# Editing a nanobody against a DUF2116 zinc-ribbon protein

The starting design is a 113-residue nanobody that sits against a mostly helical face of its target, a DUF2116 family Zn-ribbon domain-containing protein from Hymenobacteraceae. All structures and binding effects described here are computed, not measured.

Target sequence, possibly one domain of the protein: METKGKHCGHCGEPLAGRADKKFCSDQCRARSGNQRKLQDRGERAMRDINLVLRRNRQILQRFSPEGKTTLRREALSLAGFDFRYLTHLYRTQKGNTYHFCYDYGYLLLPEEKVLIVNHQAYMER

Starting nanobody: QVQLQESGGGLVQPGGSLRLSCAASGTTISESLMGWYRQAPGKERELVASIFFFGTIKYAESVEGRFTISRDNVKNTLYLQMNSLKPEDTAMYYCRDWVTESWGQGTQVTVSS

In silico complex, binder last:
Amino acid sequence: METKGKHCGHCGEPLAGRADKKFCSDQCRARSGNQRKLQDRGERAMRDINLVLRRNRQILQRFSPEGKTTLRREALSLAGFDFRYLTHLYRTQKGNTYHFCYDYGYLLLPEEKVLIVNHQAYMER
Amino acid sequence: QVQLQESGGGLVQPGGSLRLSCAASGTTISESLMGWYRQAPGKERELVASIFFFGTIKYAESVEGRFTISRDNVKNTLYLQMNSLKPEDTAMYYCRDWVTESWGQGTQVTVSS
């Protein structure tokens, strides 16, 4: 007599036997545990990256609350900006590349300067 | 029309303490990246300490643990508390505002026996 509603927690095959059985084999039990560990690492990584991106955005916004500001790149570094993290790039036809953390971004300028900008509607095309 | 005015420098013996002040006008230091630089004779200006809106603080390795940067947002004044002073700390100390790219005129600190 098959146990109704009892399925392996990994492969989904019907389970027979004891009511407390959760996996059809030791192999499925091990695979389920490994998959959960991968998912947990992924969730932590997303949270950690989002924290950095939010801080980067706050730094850009604080330096340029009204839209455009030119600063020395050193100012971003001293403020704790992490140049390794961005959400996307916007490249112009003239070859300028804006680096964005959500709705604020920057363009690298000569002489170790940056231009901080906010997102403009034309950048969505 | 930004003005940064340093004060509190002077002559002090090794191991002594000084507190530098930088009174600001025409800018709001709580909304800026502020800091202290120093320049010894014949050397380039070097960063000593910086402070940003979120309380992000950086120190030069040579002063970490001995110097403390702080600010009073009501008085619009930046401070540098310098403890355990060494002859190597002898320099002209300058207040810097990175947003306005402004400098003060400097205050001399001399550490000698």

Numbering runs sequentially along each chain and follows no antibody scheme. The target offers a nonpolar patch of Ile59, Phe63, Ala75, Leu78 and Ala79, bordered by the charged Arg55, Arg62, Arg72 and Glu74. The binder's CDR2 loop lays Phe52, Phe53 and Phe54 around target Ile59 and Arg62. Leu33 in CDR1 and Trp98 and Val99 in CDR3 cover more of the patch, while framework Tyr37 hydrogen-bonds to target Glu74.

Every edit is to the binder, and each mutant is made from and compared with the template, the best design so far.

## Ile29 to Leu and Lys58 to Asn

Ile29 makes no steady contact, and Lys58 rests against target Leu78. What would you expect these edits to do to binding, if anything? Probably nothing, by the prediction, so the template stays. Asn58 still meets Leu78 and adds a hydrogen bond to its backbone, with no evident net benefit.

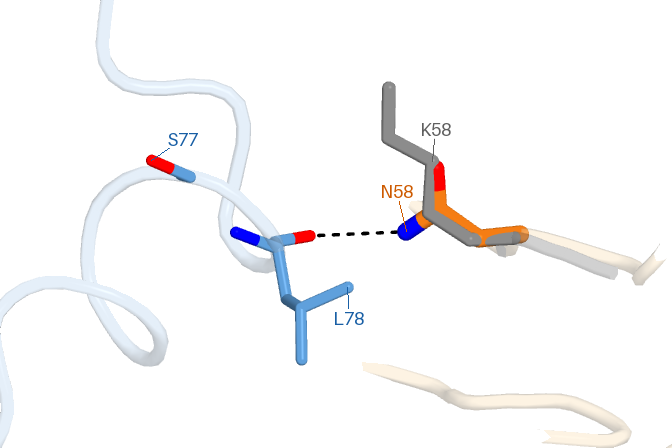
Lys58 to Asn beside target Ser77 and Leu78, with the old side chain gray, the new one orange and target residues blue. Here and below, any dashes link polar atoms that lie close in one sampled model; the description keeps to bonds found in a majority of the models.

## Ser32 to Ile and Trp98 to Leu

Ser32 has no lasting contact, while Trp98 hydrogen-bonds to target Glu74 and covers Ala75 and Leu78. Would this mutant outcompete the template? Plausibly not; they are modelled as evenly matched, and the template stays. Leu98 only grazes the target, and binder Tyr37 loses its bond to Glu74, though binder Ser50 now reaches Leu78. The large ring seems dispensable despite its contacts.

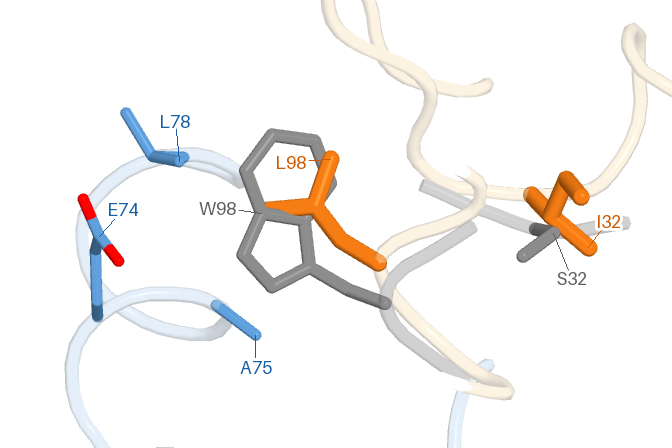
Trp98 to Leu and Ser32 to Ile, with target Glu74, Ala75 and Leu78.

## Leu33 to Gly and Phe53 to Tyr

Leu33 lies against target Phe63, Ala75 and Leu78, and Phe53 against target Arg62. Do these edits leave affinity intact? No, predicted affinity drops sharply, and both are discarded. The mutant cannot be placed reliably on the target. Glycine removes a nonpolar side chain and loosens the backbone, a plausible cause, but tyrosine's added hydroxyl may share the blame.

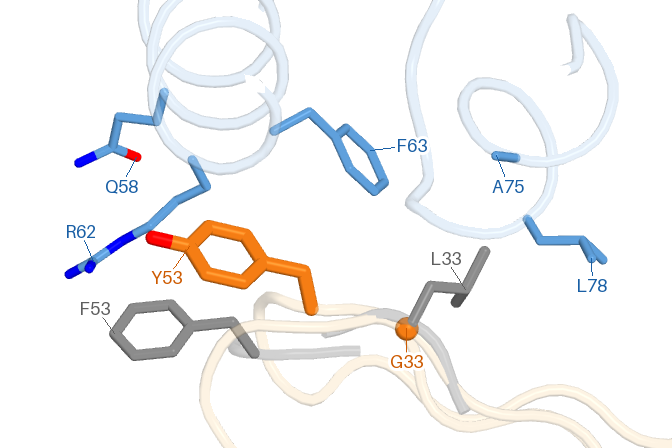
Phe53 to Tyr and Leu33 to Gly laid onto the template's pose, with target Arg62, Phe63, Ala75 and Leu78.

## Met34 to Ile and Phe52 to Asp

Met34 has no steady partner on the target, whereas Phe52 touches Ile59, Arg62, Phe63 and Ala79 there. Is this mutant worse at binding? No, it is predicted to be better, and it becomes the template.

Asp52 sits against target Ala79 and Gly80, and binder Phe53 takes over Ile59 and Phe63. Binder Leu33 trades Phe63 for Ala79, while Thr56 lets go of target Arg55 and Ala79. Removing one ring may let its neighbor settle onto the patch, although Ile34 could also contribute.

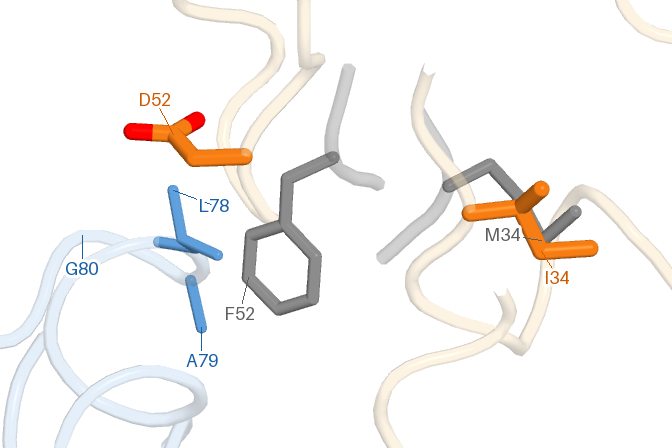
Phe52 to Asp and Met34 to Ile, with the old binder laid onto the new pose by target Leu78, Ala79 and Gly80.

## Glu31 to Asp and Thr56 to Ser

Glu31 just brushes target Arg62, and Thr56 now holds nothing steadily. Which direction does affinity move? Nowhere; computed affinity stays about level, and the template is unchanged. Asp31 brushes Arg62 too, and Ser56 remains free, so these conservative edits probably have little to disturb.

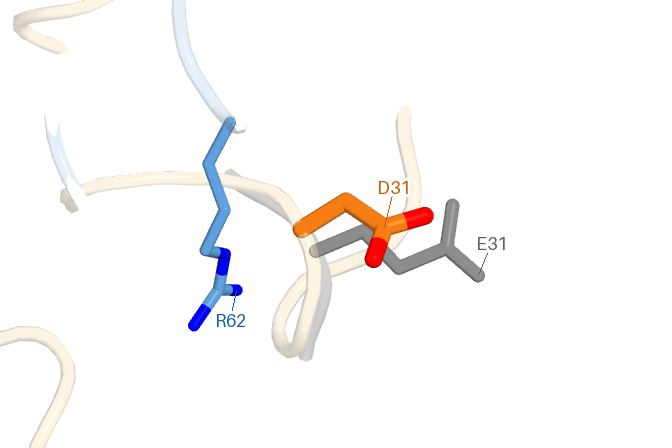
Glu31 to Asp beside target Arg62.

## Ile29 to Ser and Trp98 to Ala

Ile29 still lacks a steady contact, and Trp98 now leans only on target Leu78. Do these edits leave binding better or worse? Far better, in the prediction, and both are carried forward.

Ala98 merely skims target Ala75 and Leu78, but binder Glu31 now forms a salt bridge with target Arg62 and presses against it and Phe63. Shedding bulk may let the nanobody seat CDR1 more closely. Leucine at 98 brought no gain earlier, but the template and companion edit differed, and Ser29 may matter here.

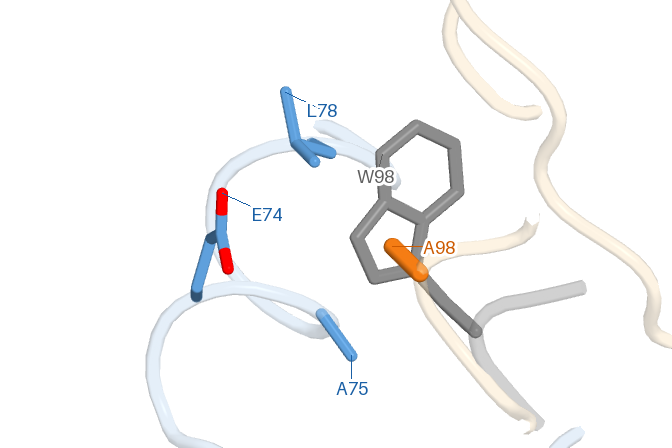
Trp98 to Ala beside target Glu74, Ala75 and Leu78.

## Leu33 to Gln and Phe53 to Ile

Leu33 covers target Ala75, Leu78 and Ala79. Phe53 spans target Ile59, Arg62, Phe63 and Ala79, and its backbone hydrogen-bonds to that of Ala79. What should these edits do to binding strength? Probably weaken it, the model says, so the template stays. Gln33 bonds to the Leu78 backbone but loses Ala75, and Ile53 loses Phe63. A new hydrogen bond apparently cannot repay the lost nonpolar contact.

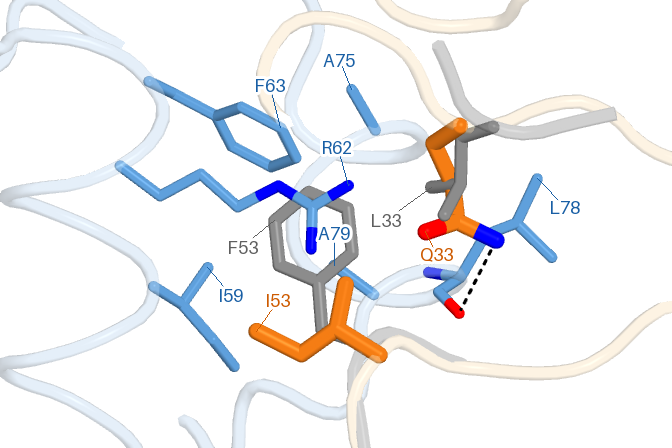
Phe53 to Ile and Leu33 to Gln, with target Ile59, Phe63, Ala75 and Leu78.

## Glu31 to Thr and Asp52 to Phe

Glu31 pairs with target Arg62 and touches Phe63, while Asp52 rests on target Ala79 and Gly80. Would this mutant outcompete the template? No, it is expected to lose badly and is set aside. No dependable pose emerges. Threonine cannot form the salt bridge, and the restored ring may crowd the rearranged CDR2, but the two effects cannot be separated.

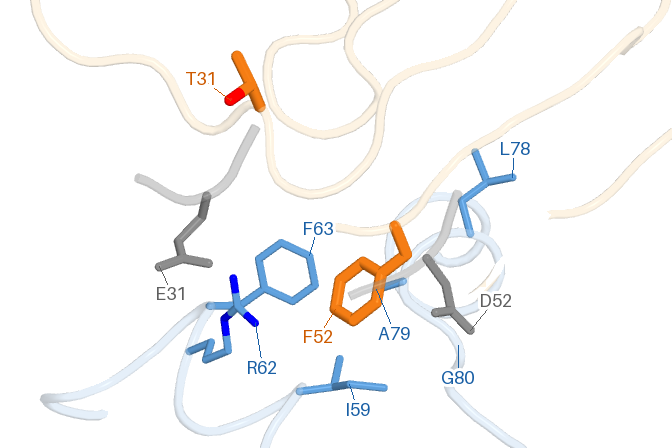
Asp52 to Phe and Glu31 to Thr laid onto the template's pose, with target Arg62, Phe63, Ala79 and Gly80.

## Ser30 to Asn and Phe54 to Arg

Ser30 makes no stable contact, and Phe54 lies across target Arg55, Gln58 and Ile59. Does affinity survive intact? No, modelled affinity drops, and neither edit is kept. Asn30 only grazes target Arg62. Arg54 gives up Gln58 and Ile59 and brings its positive charge close to Arg55, so lost packing and repulsion are the likely costs.

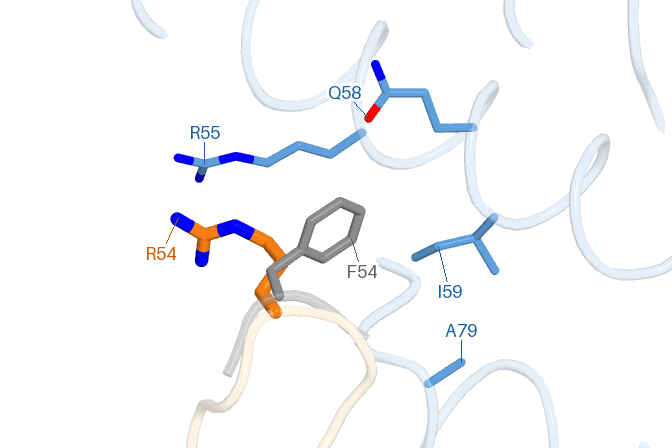
Phe54 to Arg beside target Arg55, Gln58 and Ile59.

## Leu33 to Met and Phe54 to Leu

Leu33 meets target Ala75, Leu78 and Ala79, and Phe54 meets target Arg55, Gln58 and Ile59. Is this mutant a worse binder than the template? Yes, it is predicted to be far worse and is dropped. Its placement is too uncertain for contacts to explain why. Both replacements are nonpolar, which suggests that shape matters at one or both positions.

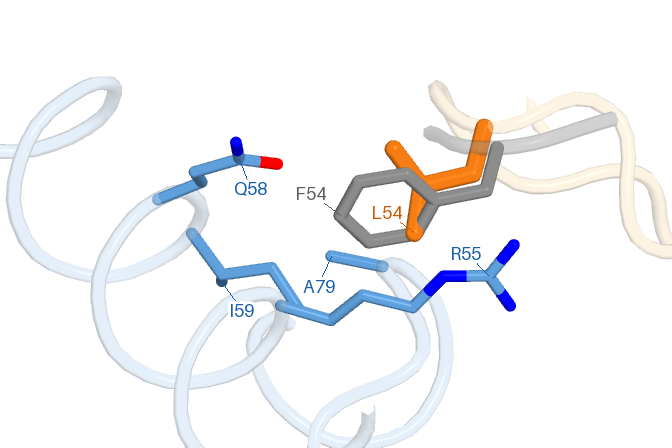
Phe54 to Leu laid onto the template's pose, with target Arg55, Gln58 and Ile59.

## Glu31 to Val and Phe54 to Leu

Glu31 holds its salt bridge to target Arg62, and Phe54 covers target Arg55, Gln58 and Ile59. Which way does affinity go? Steeply downward, as computed, and the template stays. Again there is no trustworthy pose. Leu54 is common to two large losses, which casts suspicion on it without isolating it, since valine also removes the charge at 31.

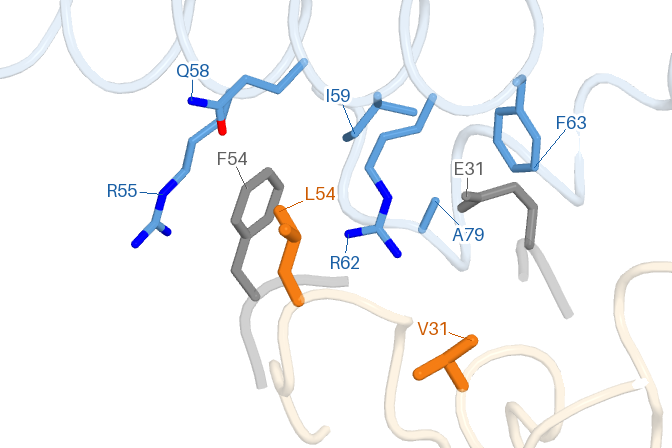
Phe54 to Leu and Glu31 to Val laid onto the template's pose, with target Arg55, Ile59, Arg62 and Phe63.

## Ser30 to Asn and Val99 to Tyr

Ser30 has no steady contact, and Val99 touches target Phe63. Tell me, does this mutant bind better or worse? Much worse, by the prediction, so it is left behind.

Tyr99 keeps Phe63 and reaches target Leu71, and binder Ile34 and Ala98 gain contacts. But binder Glu31 loses its packing against Arg62 and Phe63, Leu33 leaves target Leu78, and binder Arg96 nears the like charge of target Arg72. The larger ring may lever the nanobody out of its seat.

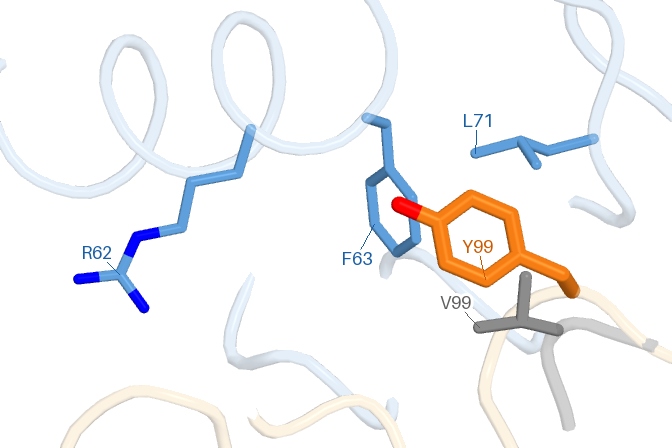
Val99 to Tyr beside target Arg62, Phe63 and Leu71.

## Leu33 to Ile and Ile57 to Pro

Leu33 sits on target Ala75, Leu78 and Ala79, while Ile57 has no lasting contact. What would you expect for binding strength? Probably an increase, the model says, and this mutant becomes the template.

Ile33 keeps the same partners. Binder Leu47 now meets target Leu78, Ala98 meets target Glu74, and the Phe53 backbone hydrogen-bonds to target Arg62. Isoleucine's branching may refine the fit, or proline may stiffen CDR2 in a useful shape; neither can claim the credit alone.

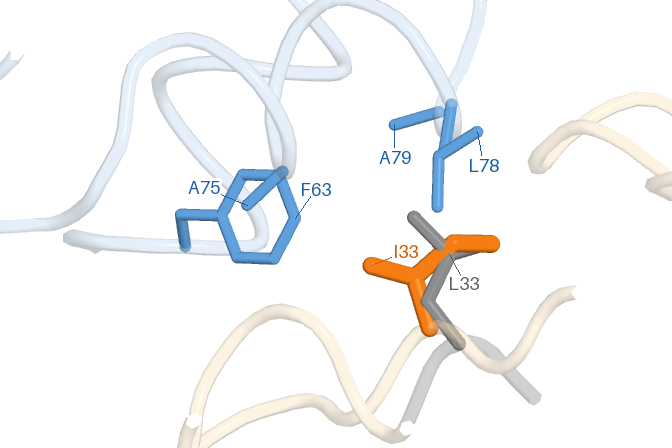
Leu33 to Ile beside target Phe63, Ala75, Leu78 and Ala79.

## Glu31 to Thr and Asp52 to Asn

Glu31 pairs with target Arg62, and Asp52 lies on target Ala79 and Gly80. Would this mutant beat the template to the target? No, it is expected to lose, and the template stands. Both new residues preserve the packing, and the binder's Ser30 backbone bonds to Arg62, but the salt bridge and the Phe53 backbone bond to Arg62 vanish. Negative charge probably helps on this arginine-rich face.

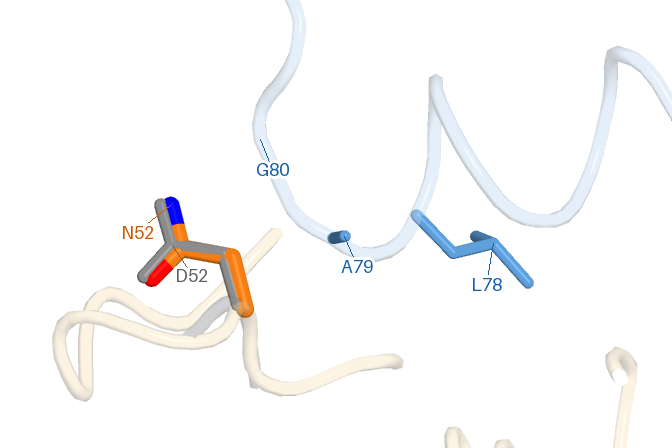
Asp52 to Asn beside target Leu78, Ala79 and Gly80.

## Glu31 to Asp and Ala98 to Glu

Besides its salt bridge, Glu31 lies along target Arg62 and Phe63, and Ala98 touches target Glu74 and Ala75. Is affinity left intact? No, predicted affinity falls, and neither edit stays.

Asp31 keeps the bridge but loses the packing. Glu98 gains a salt bridge with target Arg72, yet binder Arg96 approaches that same arginine, and binder Ile33, Tyr37 and Leu47 each lose a contact. Bulk at 98 may displace its neighbors. Aspartate at 31 was tolerated earlier, perhaps because that position was then hardly engaged.

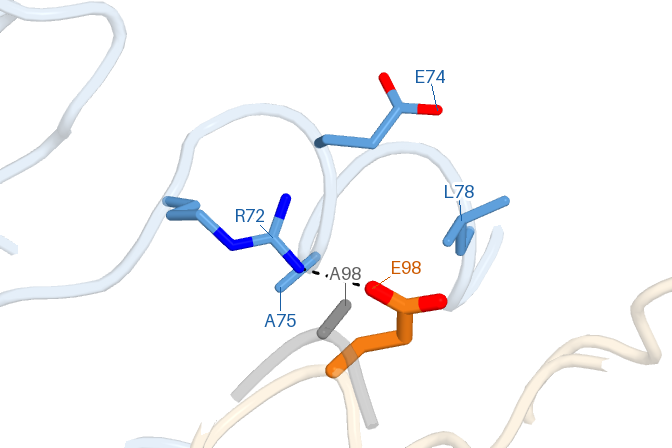
Ala98 to Glu beside target Arg72, Glu74, Ala75 and Leu78.

## Phe53 to Ser and Phe54 to His

Between them, these rings cover target Arg55, Gln58, Ile59, Arg62, Phe63 and Ala79. Is the mutant worse at binding? Yes, far worse in the model, and it is not kept. It finds no convincing pose, plausibly because smaller, polar side chains strip CDR2 of its main nonpolar surface.

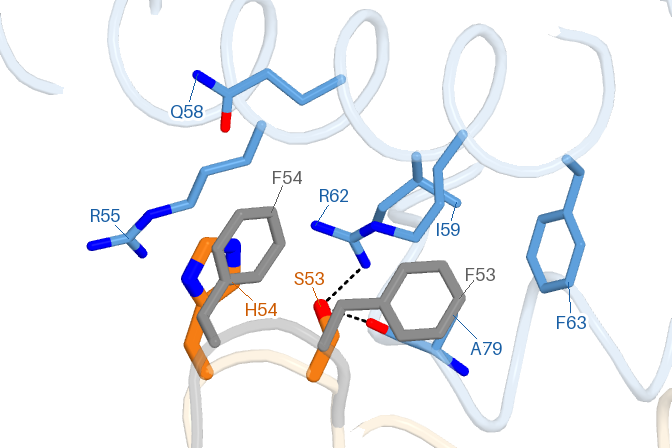
Phe53 to Ser and Phe54 to His laid onto the template's pose, with target Arg55, Ile59, Arg62 and Phe63.

## The resulting design and what the target wants

The best design carries Ile29 to Ser, Leu33 to Ile, Met34 to Ile, Phe52 to Asp, Ile57 to Pro and Trp98 to Ala. Its interface is modelled with confidence, and it is predicted to bind far better than the starting nanobody.

Final nanobody: QVQLQESGGGLVQPGGSLRLSCAASGTTSSESIIGWYRQAPGKERELVASIDFFGTPKYAESVEGRFTISRDNVKNTLYLQMNSLKPEDTAMYYCRDAVTESWGQGTQVTVSS

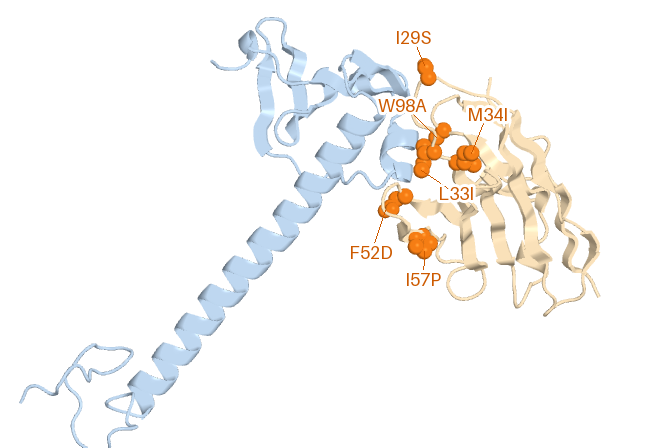
The final complex, with the target pale blue, the binder pale orange and side chains that differ from the start as orange spheres.

The predictions favor a nonpolar center with a particular shape: phenylalanines at binder positions 53 and 54 over the helix bearing target Ile59, isoleucine or leucine at 33 against target Ala75, Leu78 and Ala79, and a compact valine at 99 against target Phe63. Beside these they favor smaller residues, aspartate at 52 and alanine at 98.

At the rim they favor complementary charge, notably binder Glu31 against target Arg62. In the final model, binder Tyr37 and Arg96 also engage target Glu74, and binder Glu101 pairs with target Arg72, though no edit tests those positions.

Because the edits come in pairs, each preference is an inference. On that footing, the predictions argue against replacing the rings at 53 and 54, putting glycine or a polar residue at 33, neutralizing 31, placing positive charge beside target Arg55, and adding bulk at 52, 98 or 99, even when that bulk makes new contacts.